The target was a TNase-like domain-containing protein from Rhodobacterales, and the sequence used may represent just one domain of it. The binding site took in two helical stretches and an adjoining loop. The binder was a nanobody of 116 residues, numbered here sequentially along its chain rather than by an antibody scheme. None of these binders was made or tested, so all structures and binding effects are predictions.

Target sequence: MNWRGHAEIKPDSGVGSRETDGRVTHVRDGDTIEVGGRAIRLAALDCAETGTVAGDSATRRMKSLVGGKRVTCSLSGERSYDRWLGSCRLAGGRDIANILLGEGLCTRWR

Starting nanobody: EVQLVESGGGQVETGGSLRLSCQASGSLSSLGIVAWFRQRPGKEREFVATITILVGTTTYGSSVKGRFTISRDNAKSTVYLQMNSLKPEDTAVYYCYAYSSGRKSWGQGTQVTVSS

In silico complex, binder last:
Amino acid sequence: MNWRGHAEIKPDSGVGSRETDGRVTHVRDGDTIEVGGRAIRLAALDCAETGTVAGDSATRRMKSLVGGKRVTCSLSGERSYDRWLGSCRLAGGRDIANILLGEGLCTRWR
Amino acid sequence: EVQLVESGGGQVETGGSLRLSCQASGSLSSLGIVAWFRQRPGKEREFVATITILVGTTTYGSSVKGRFTISRDNAKSTVYLQMNSLKPEDTAVYYCYAYSSGRKSWGQGTQVTVSS
């Protein structure tokens, strides 16, 4: 199924795909990254607020994990404030949210 | 829930050293983060140091950086705070804190007193 918002996000060639590739240009916090300047909220994660030890640890881990690297993201078409909801994976296929969840740094959303 | 028991507090002269221990019930590997906080007389509880258990990443408060070292020993289910070059302003009750996947635990604290 092709979501209308996702078709407009899709980068260059994926037929029916809602995936987009890009370089992580900024890590806002443990569950929000900017890919090609676009803010993506990782829908599976619920991380503590920045300014808490847990939130800052999650942010630092996300920076070390993805900072400056290319990722592939699947976007849902929903927005949360100024962010698109989605999920992202590293070049090796590992889902970024699952890494932080397995390390105990955030909770699973929903 | 995880239980945390601090030990190793005491009285020491300025410039001295102490090592605090925080023993967790059960395995450390079930925790995401262990941290030390302290509460100085008349002040709010403040962050001292943290370690992420699986990766081992450490962070320090600016007032203790370079003097304090947090570490872990998974076999003993214990996190340590090595405190060197102690100053009177380090006098406080030191609390161990653990966080994993939304669950938080605090220890009961251990007193550190640094005399002039």

Each variant was built on the best design so far, called the working design, and compared with it.

## Variant 1: CDR2

Changing binder leucine 54 to phenylalanine was a predicted gain for binding. Both side chains rested against target Glu103. The ring may have offered a broader surface, though the unchanged contact did not explain the gain. Phe54 joined the working design.

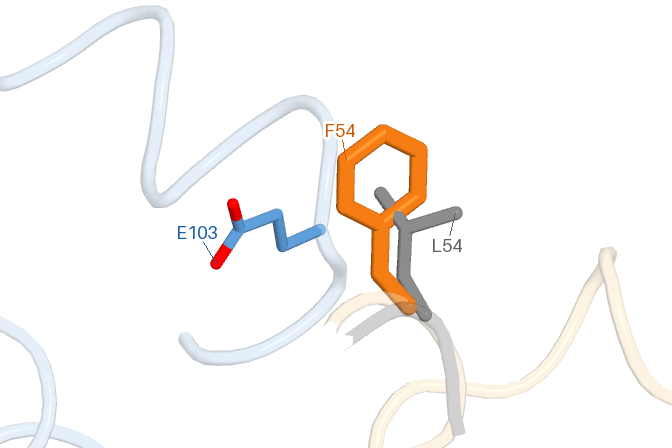
Leucine 54 to phenylalanine beside target Glu103, with the old side chain gray, the new one orange and target residues blue. These views use one predicted model apiece and draw its polar contacts as dashes; the text goes by what most predictions agree on, which may be fewer bonds.

## Variant 2: CDR2

Predicted affinity after changing phenylalanine 54 to methionine turned out about the same. The flexible chain lay against target Glu103 as the ring had, suggesting that this contact did not require an aromatic residue. Phe54 stayed.

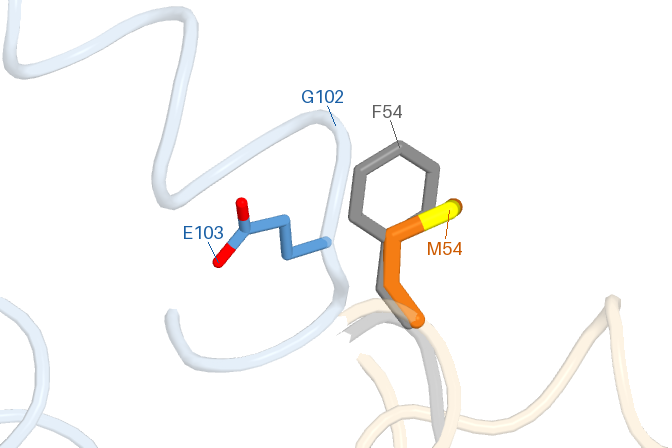
Phenylalanine 54 to methionine, with target Gly102 and Glu103.

## Variant 3: CDR1 and CDR2

Changing glycine 32 to isoleucine and threonine 59 to aspartate likely made the nanobody a far looser binder. Gly32 had grazed target Glu103, Gly104 and Leu105, while Thr59 had leaned on target Arg60. No reliable binding arrangement remained, even though aspartate could in principle pair with arginine. The two effects could not be separated, and neither edit was kept.

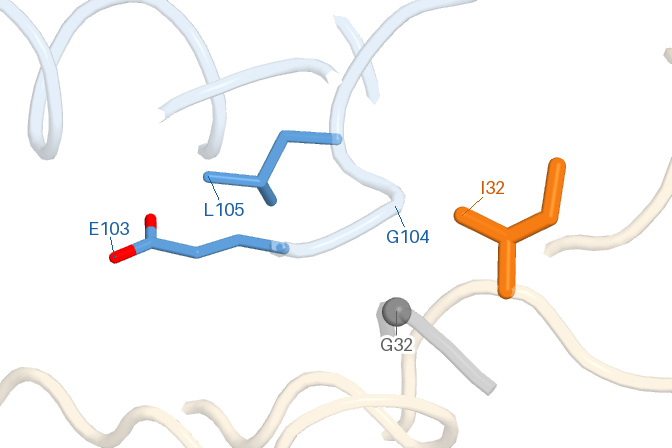
Glycine 32 to isoleucine, with target Glu103, Gly104 and Leu105.

## Variant 4: CDR3

The edit of binder glycine 102 to tyrosine was predicted to lower binding sharply. The glycine had only brushed target Thr107, yet with tyrosine the complex could not be modelled convincingly. Perhaps the ring lacked room, or CDR3 needed a backbone shape that glycine adopts easily. The edit was dropped.

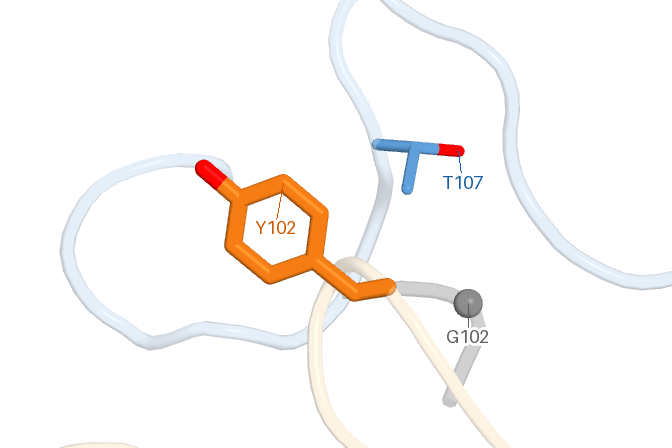
Binder glycine 102 to tyrosine, near target Thr107.

## Variant 5: CDR3

Changing tyrosine 99 to tryptophan and serine 101 to asparagine was a large predicted loss for binding. Tyr99 had sat against target Ala54 and Leu105, and Ser101 had formed a backbone-to-backbone hydrogen bond with target Gly104. The variant had no dependable placement on the target. Either larger side chain could have disturbed the loop, and both were discarded.

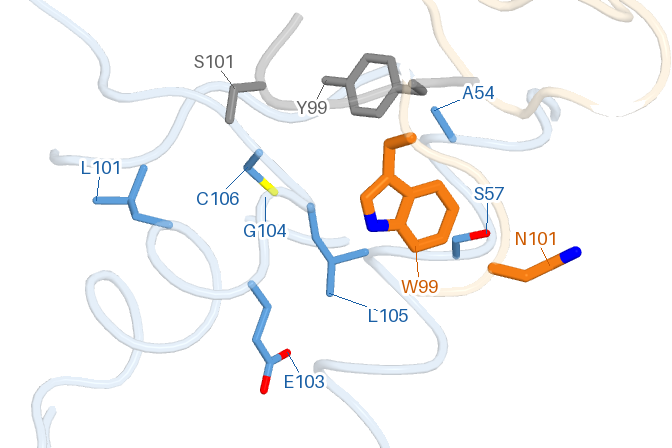
Tyrosine 99 to tryptophan and serine 101 to asparagine, with target residues including Ala54, Gly104 and Leu105.

## Variant 6: CDR2

Computed affinity following the edit of phenylalanine 54 to tyrosine was essentially unchanged. The ring still met target Glu103, and the added hydroxyl found no new hydrogen bond to the target. The working design kept Phe54.

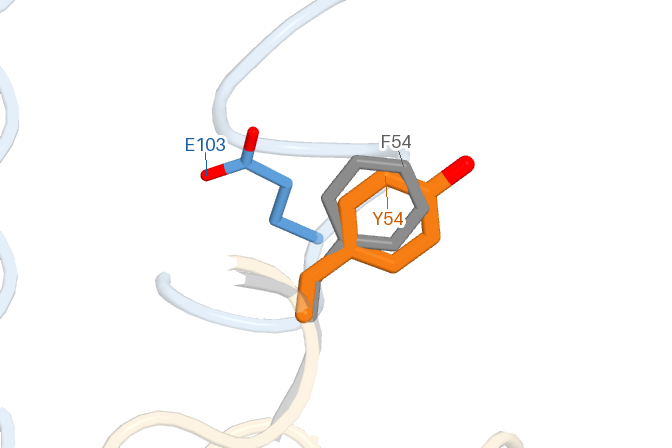
Phenylalanine 54 to tyrosine, beside target Glu103.

## Variant 7: CDR3

Changing tyrosine 99 to arginine likely produced a much weaker binder. Tyrosine had covered target Ala54 and Leu105, whereas the arginine variant found no trustworthy fit. A flexible, charged chain was probably a poor substitute for a flat ring on this nonpolar patch. Tyr99 stayed.

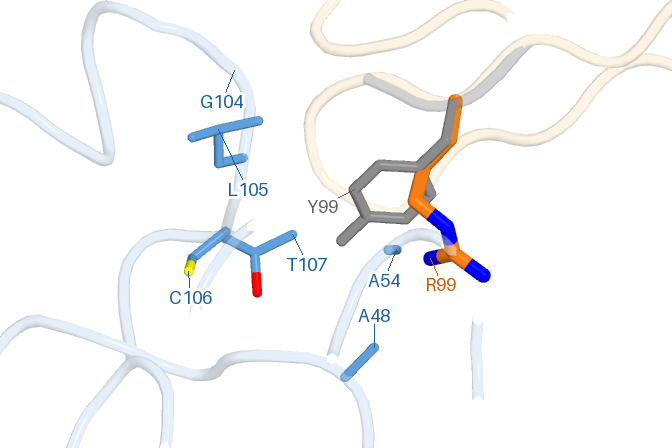
Tyrosine 99 to arginine, laid onto the earlier design's pose, with target residues including Ala54 and Leu105.

## Variant 8: CDR2 and CDR3

Changing phenylalanine 54 to leucine and tyrosine 99 to leucine was expected to reduce binding greatly. The rings had contacted target Glu103 and the target's Ala54 and Leu105, respectively, and without them the binder's position became uncertain. The starting design had docked with Leu54, which cast more suspicion on Leu99, although that edit was never tried alone. Neither was carried forward.

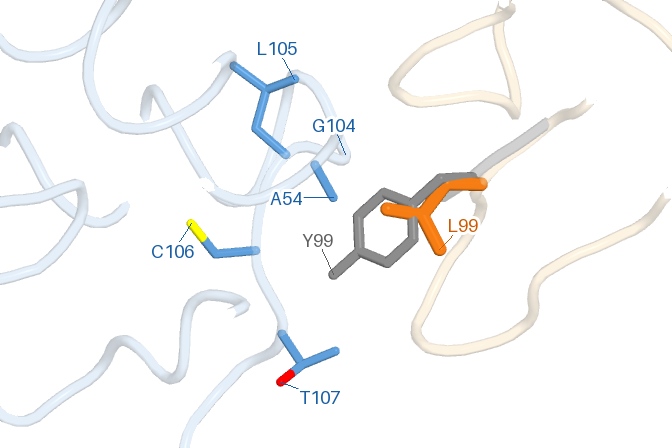
Tyrosine 99 to leucine, laid onto the earlier design's pose, with target residues including Ala54 and Leu105.

## Variant 9: CDR1

Changing glycine 32 to glutamine was a heavy loss for predicted binding. Glycine had lain close to target Glu103, Gly104 and Leu105, and glutamine yielded no convincing complex. What looked like a minor contact may have been a close approach with little room for a side chain. Gly32 remained.

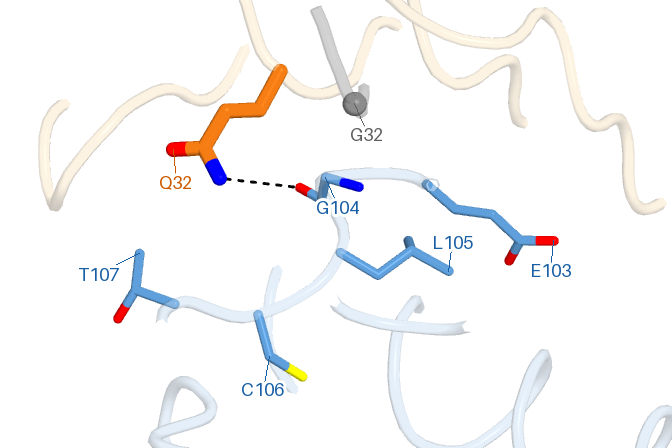
Glycine 32 to glutamine, beside target Glu103 through Thr107.

## Variant 10: CDR1 and CDR2

Modelled affinity after changing isoleucine 33 to valine and phenylalanine 54 to asparagine came out about level. Ile33 had touched target Ala54, Ser57 and Leu105. The shorter valine kept target Ser57, lost the other two and met target Val53, which binder Ala35 now also pressed against. Asn54 retained the contact with target Glu103. The packing had shifted without a net benefit, so the working design stood.

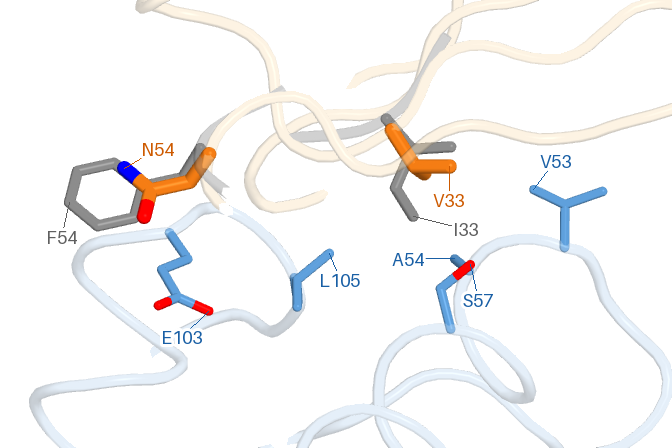
Isoleucine 33 to valine and phenylalanine 54 to asparagine, with target Val53, Ala54, Ser57, Glu103 and Leu105.

## Variant 11: CDR2

Changing phenylalanine 54 to arginine and threonine 57 to serine likely made a tighter binder. Arg54 kept the packing against target Glu103 and added a hydrogen bond to the backbone of target Gly102. Its positive charge may also have suited the nearby glutamate. Binder residue 57 only skimmed target Arg60, both before and after. The new bond was a plausible explanation, but neither edit was tested alone. Both entered the working design.

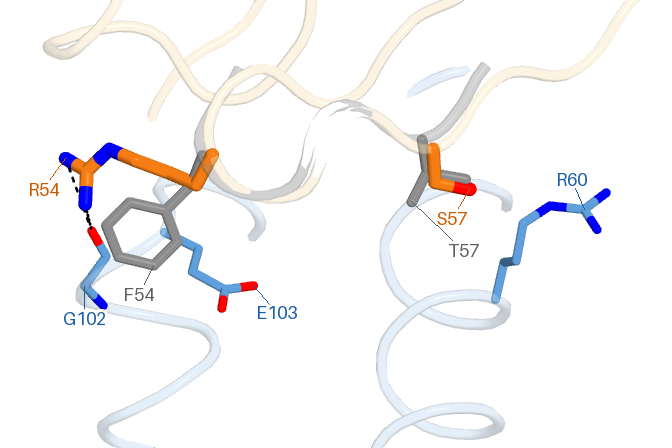
Phenylalanine 54 to arginine and threonine 57 to serine, with target Arg60, Gly102 and Glu103.

## Variant 12: CDR1

The edit of glycine 32 to phenylalanine was predicted to cut binding severely. Glycine's light contact with target Glu103, Gly104 and Leu105 gave way to a complex with no reliable arrangement. As with glutamine, crowding seemed a reasonable cause, and the edit was set aside.

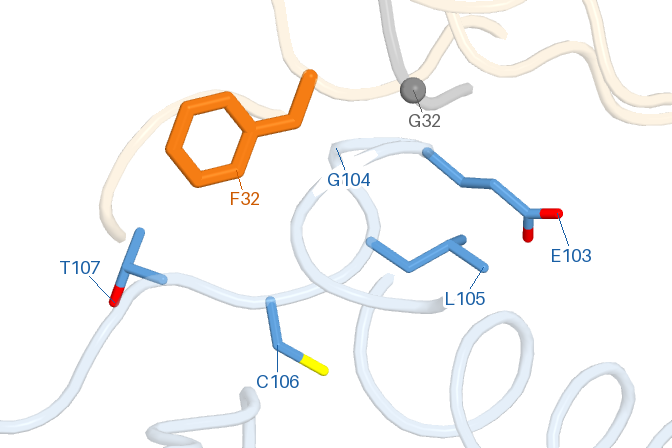
Glycine 32 to phenylalanine, beside target Glu103 through Thr107.

## Variant 13: CDR1

Changing glycine 32 to serine was a predicted loss for binding. Where glycine had made only glancing contact, serine lay against target Gly104 and hydrogen-bonded to the backbone of target Glu103 and Gly104. Those extra bonds did not account for the outcome. Even a small side chain may have cost more in fit or loop shape than it returned, and Gly32 stayed.

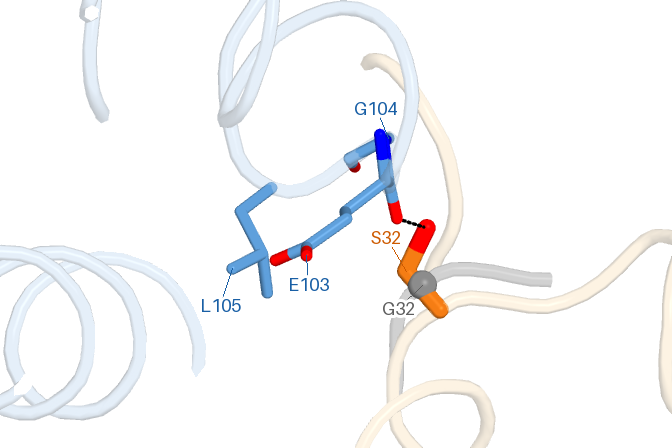
Glycine 32 to serine, with target Glu103, Gly104 and Leu105.

## Variant 14: CDR1 and CDR3

Predicted affinity after changing alanine 35 to tryptophan and serine 100 to leucine turned out far lower. Ala35 had just reached target Val53, and Ser100 had just reached target Gly104. With the bulkier pair, no credible docking emerged. Either could have overfilled a tight space, and neither was kept.

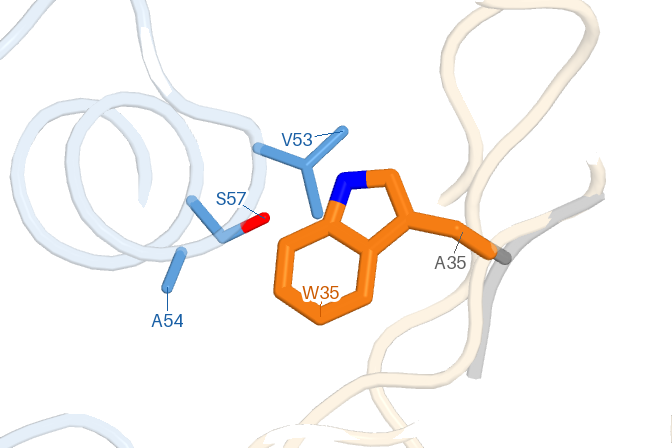
Alanine 35 to tryptophan, laid onto the earlier design's pose, with target Val53, Ala54 and Ser57.

## Variant 15: CDR2

Changing threonine 59 to glutamine likely left the nanobody much looser on its target. Threonine had nestled against target Arg60, while the glutamine variant could not be placed with confidence. Threonine's short, branched shape may have mattered more than polarity, an idea also compatible with the earlier aspartate variant. Thr59 was retained.

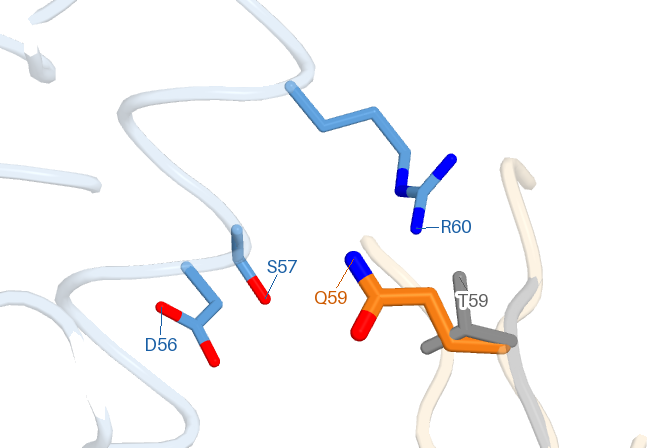
Threonine 59 to glutamine, laid onto the earlier design's pose, with target Asp56, Ser57 and Arg60.

## Variant 16: CDR2

The edit of threonine 52 to isoleucine was predicted to raise binding. Threonine had scarcely reached target Ser57 and Leu105. Isoleucine packed against both, as well as target Arg60 and Arg61. Binder Ser57 also gained hydrogen bonds to target Arg60 through its backbone and side chain. The larger nonpolar residue probably filled spare room between the leucine and the arginines' hydrocarbon stems, helping CDR2 settle. Ile52 joined the working design.

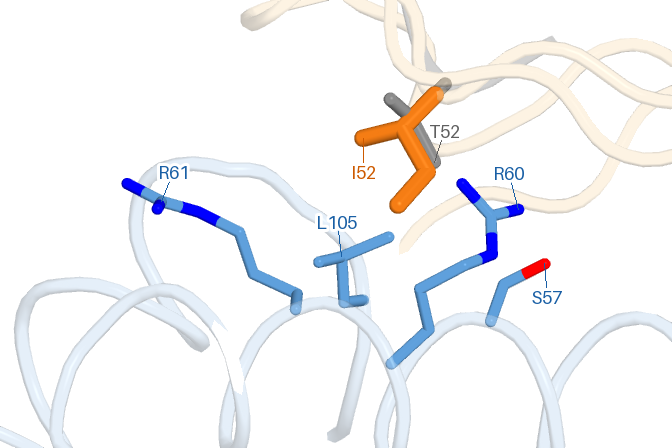
Threonine 52 to isoleucine, with target Ser57, Arg60, Arg61 and Leu105.

## Variant 17: CDR3

Changing binder tyrosine 99 to lysine and glycine 102 to glutamine was a large loss for computed binding. Lys99 still met target Ala54 but lost tyrosine's contact with target Leu105. Gln102 made no lasting contact, whereas glycine had brushed target Thr107. Both positions had fared badly in earlier single edits, so either could have contributed. The pair was dropped.

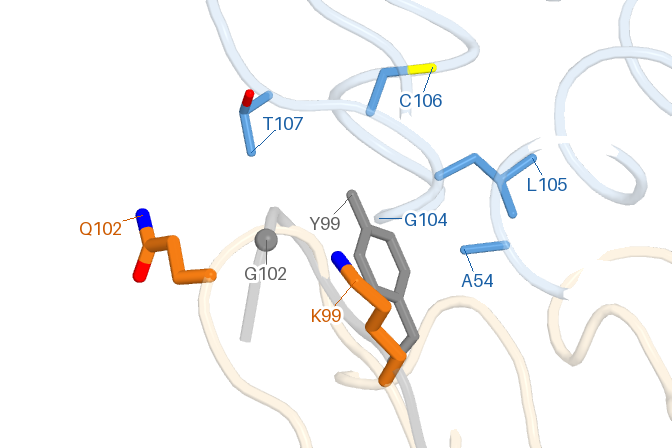
Binder tyrosine 99 to lysine and glycine 102 to glutamine, with target Ala54 and Gly104 through Thr107.

## What this target wants

The best design was variant 16, which differed from the start by Ile52, Arg54 and Ser57, all in CDR2. It was predicted to bind far better than the starting nanobody, and its interface was modelled with confidence.

Final nanobody: EVQLVESGGGQVETGGSLRLSCQASGSLSSLGIVAWFRQRPGKEREFVATIIIRVGSTTYGSSVKGRFTISRDNAKSTVYLQMNSLKPEDTAVYYCYAYSSGRKSWGQGTQVTVSS

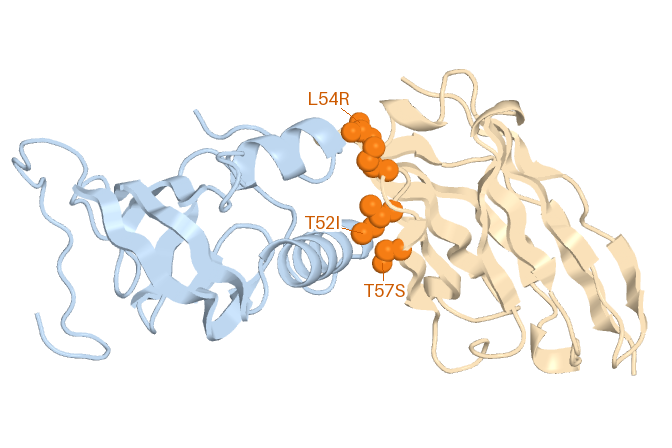
The final complex, with the target pale blue, the binder pale orange and the side chains that differ from the start as orange spheres.

The predictions favored a largely nonpolar cover for target Val53, supplied by binder Ile33, Phe37, Phe47, Thr50 and Tyr97, though of these only Ile33 was varied. Binder Tyr99 spanned target Ala54 and Leu105, and no variant replacing it held up. Binder Ser101 tied CDR3 to target Gly104 through the backbone.

In CDR2, the predictions favored a branched hydrophobic residue at 52, a small hydrogen-bonding residue at 57 and a compact threonine at 59, all meeting target Arg60, with binder Val55 against target Arg61. Position 54 accepted varied chemistry beside target Glu103. The best design used arginine there, which also reached the backbone of target Gly102.

The predictions argued against replacing binder Gly32 or Gly102, substituting Tyr99, lengthening Thr59, or enlarging Ala35 and Ser100 together. A light contact was no guarantee of free space: added bulk improved predicted binding at position 52, while at position 32 the best option tried was no side chain at all.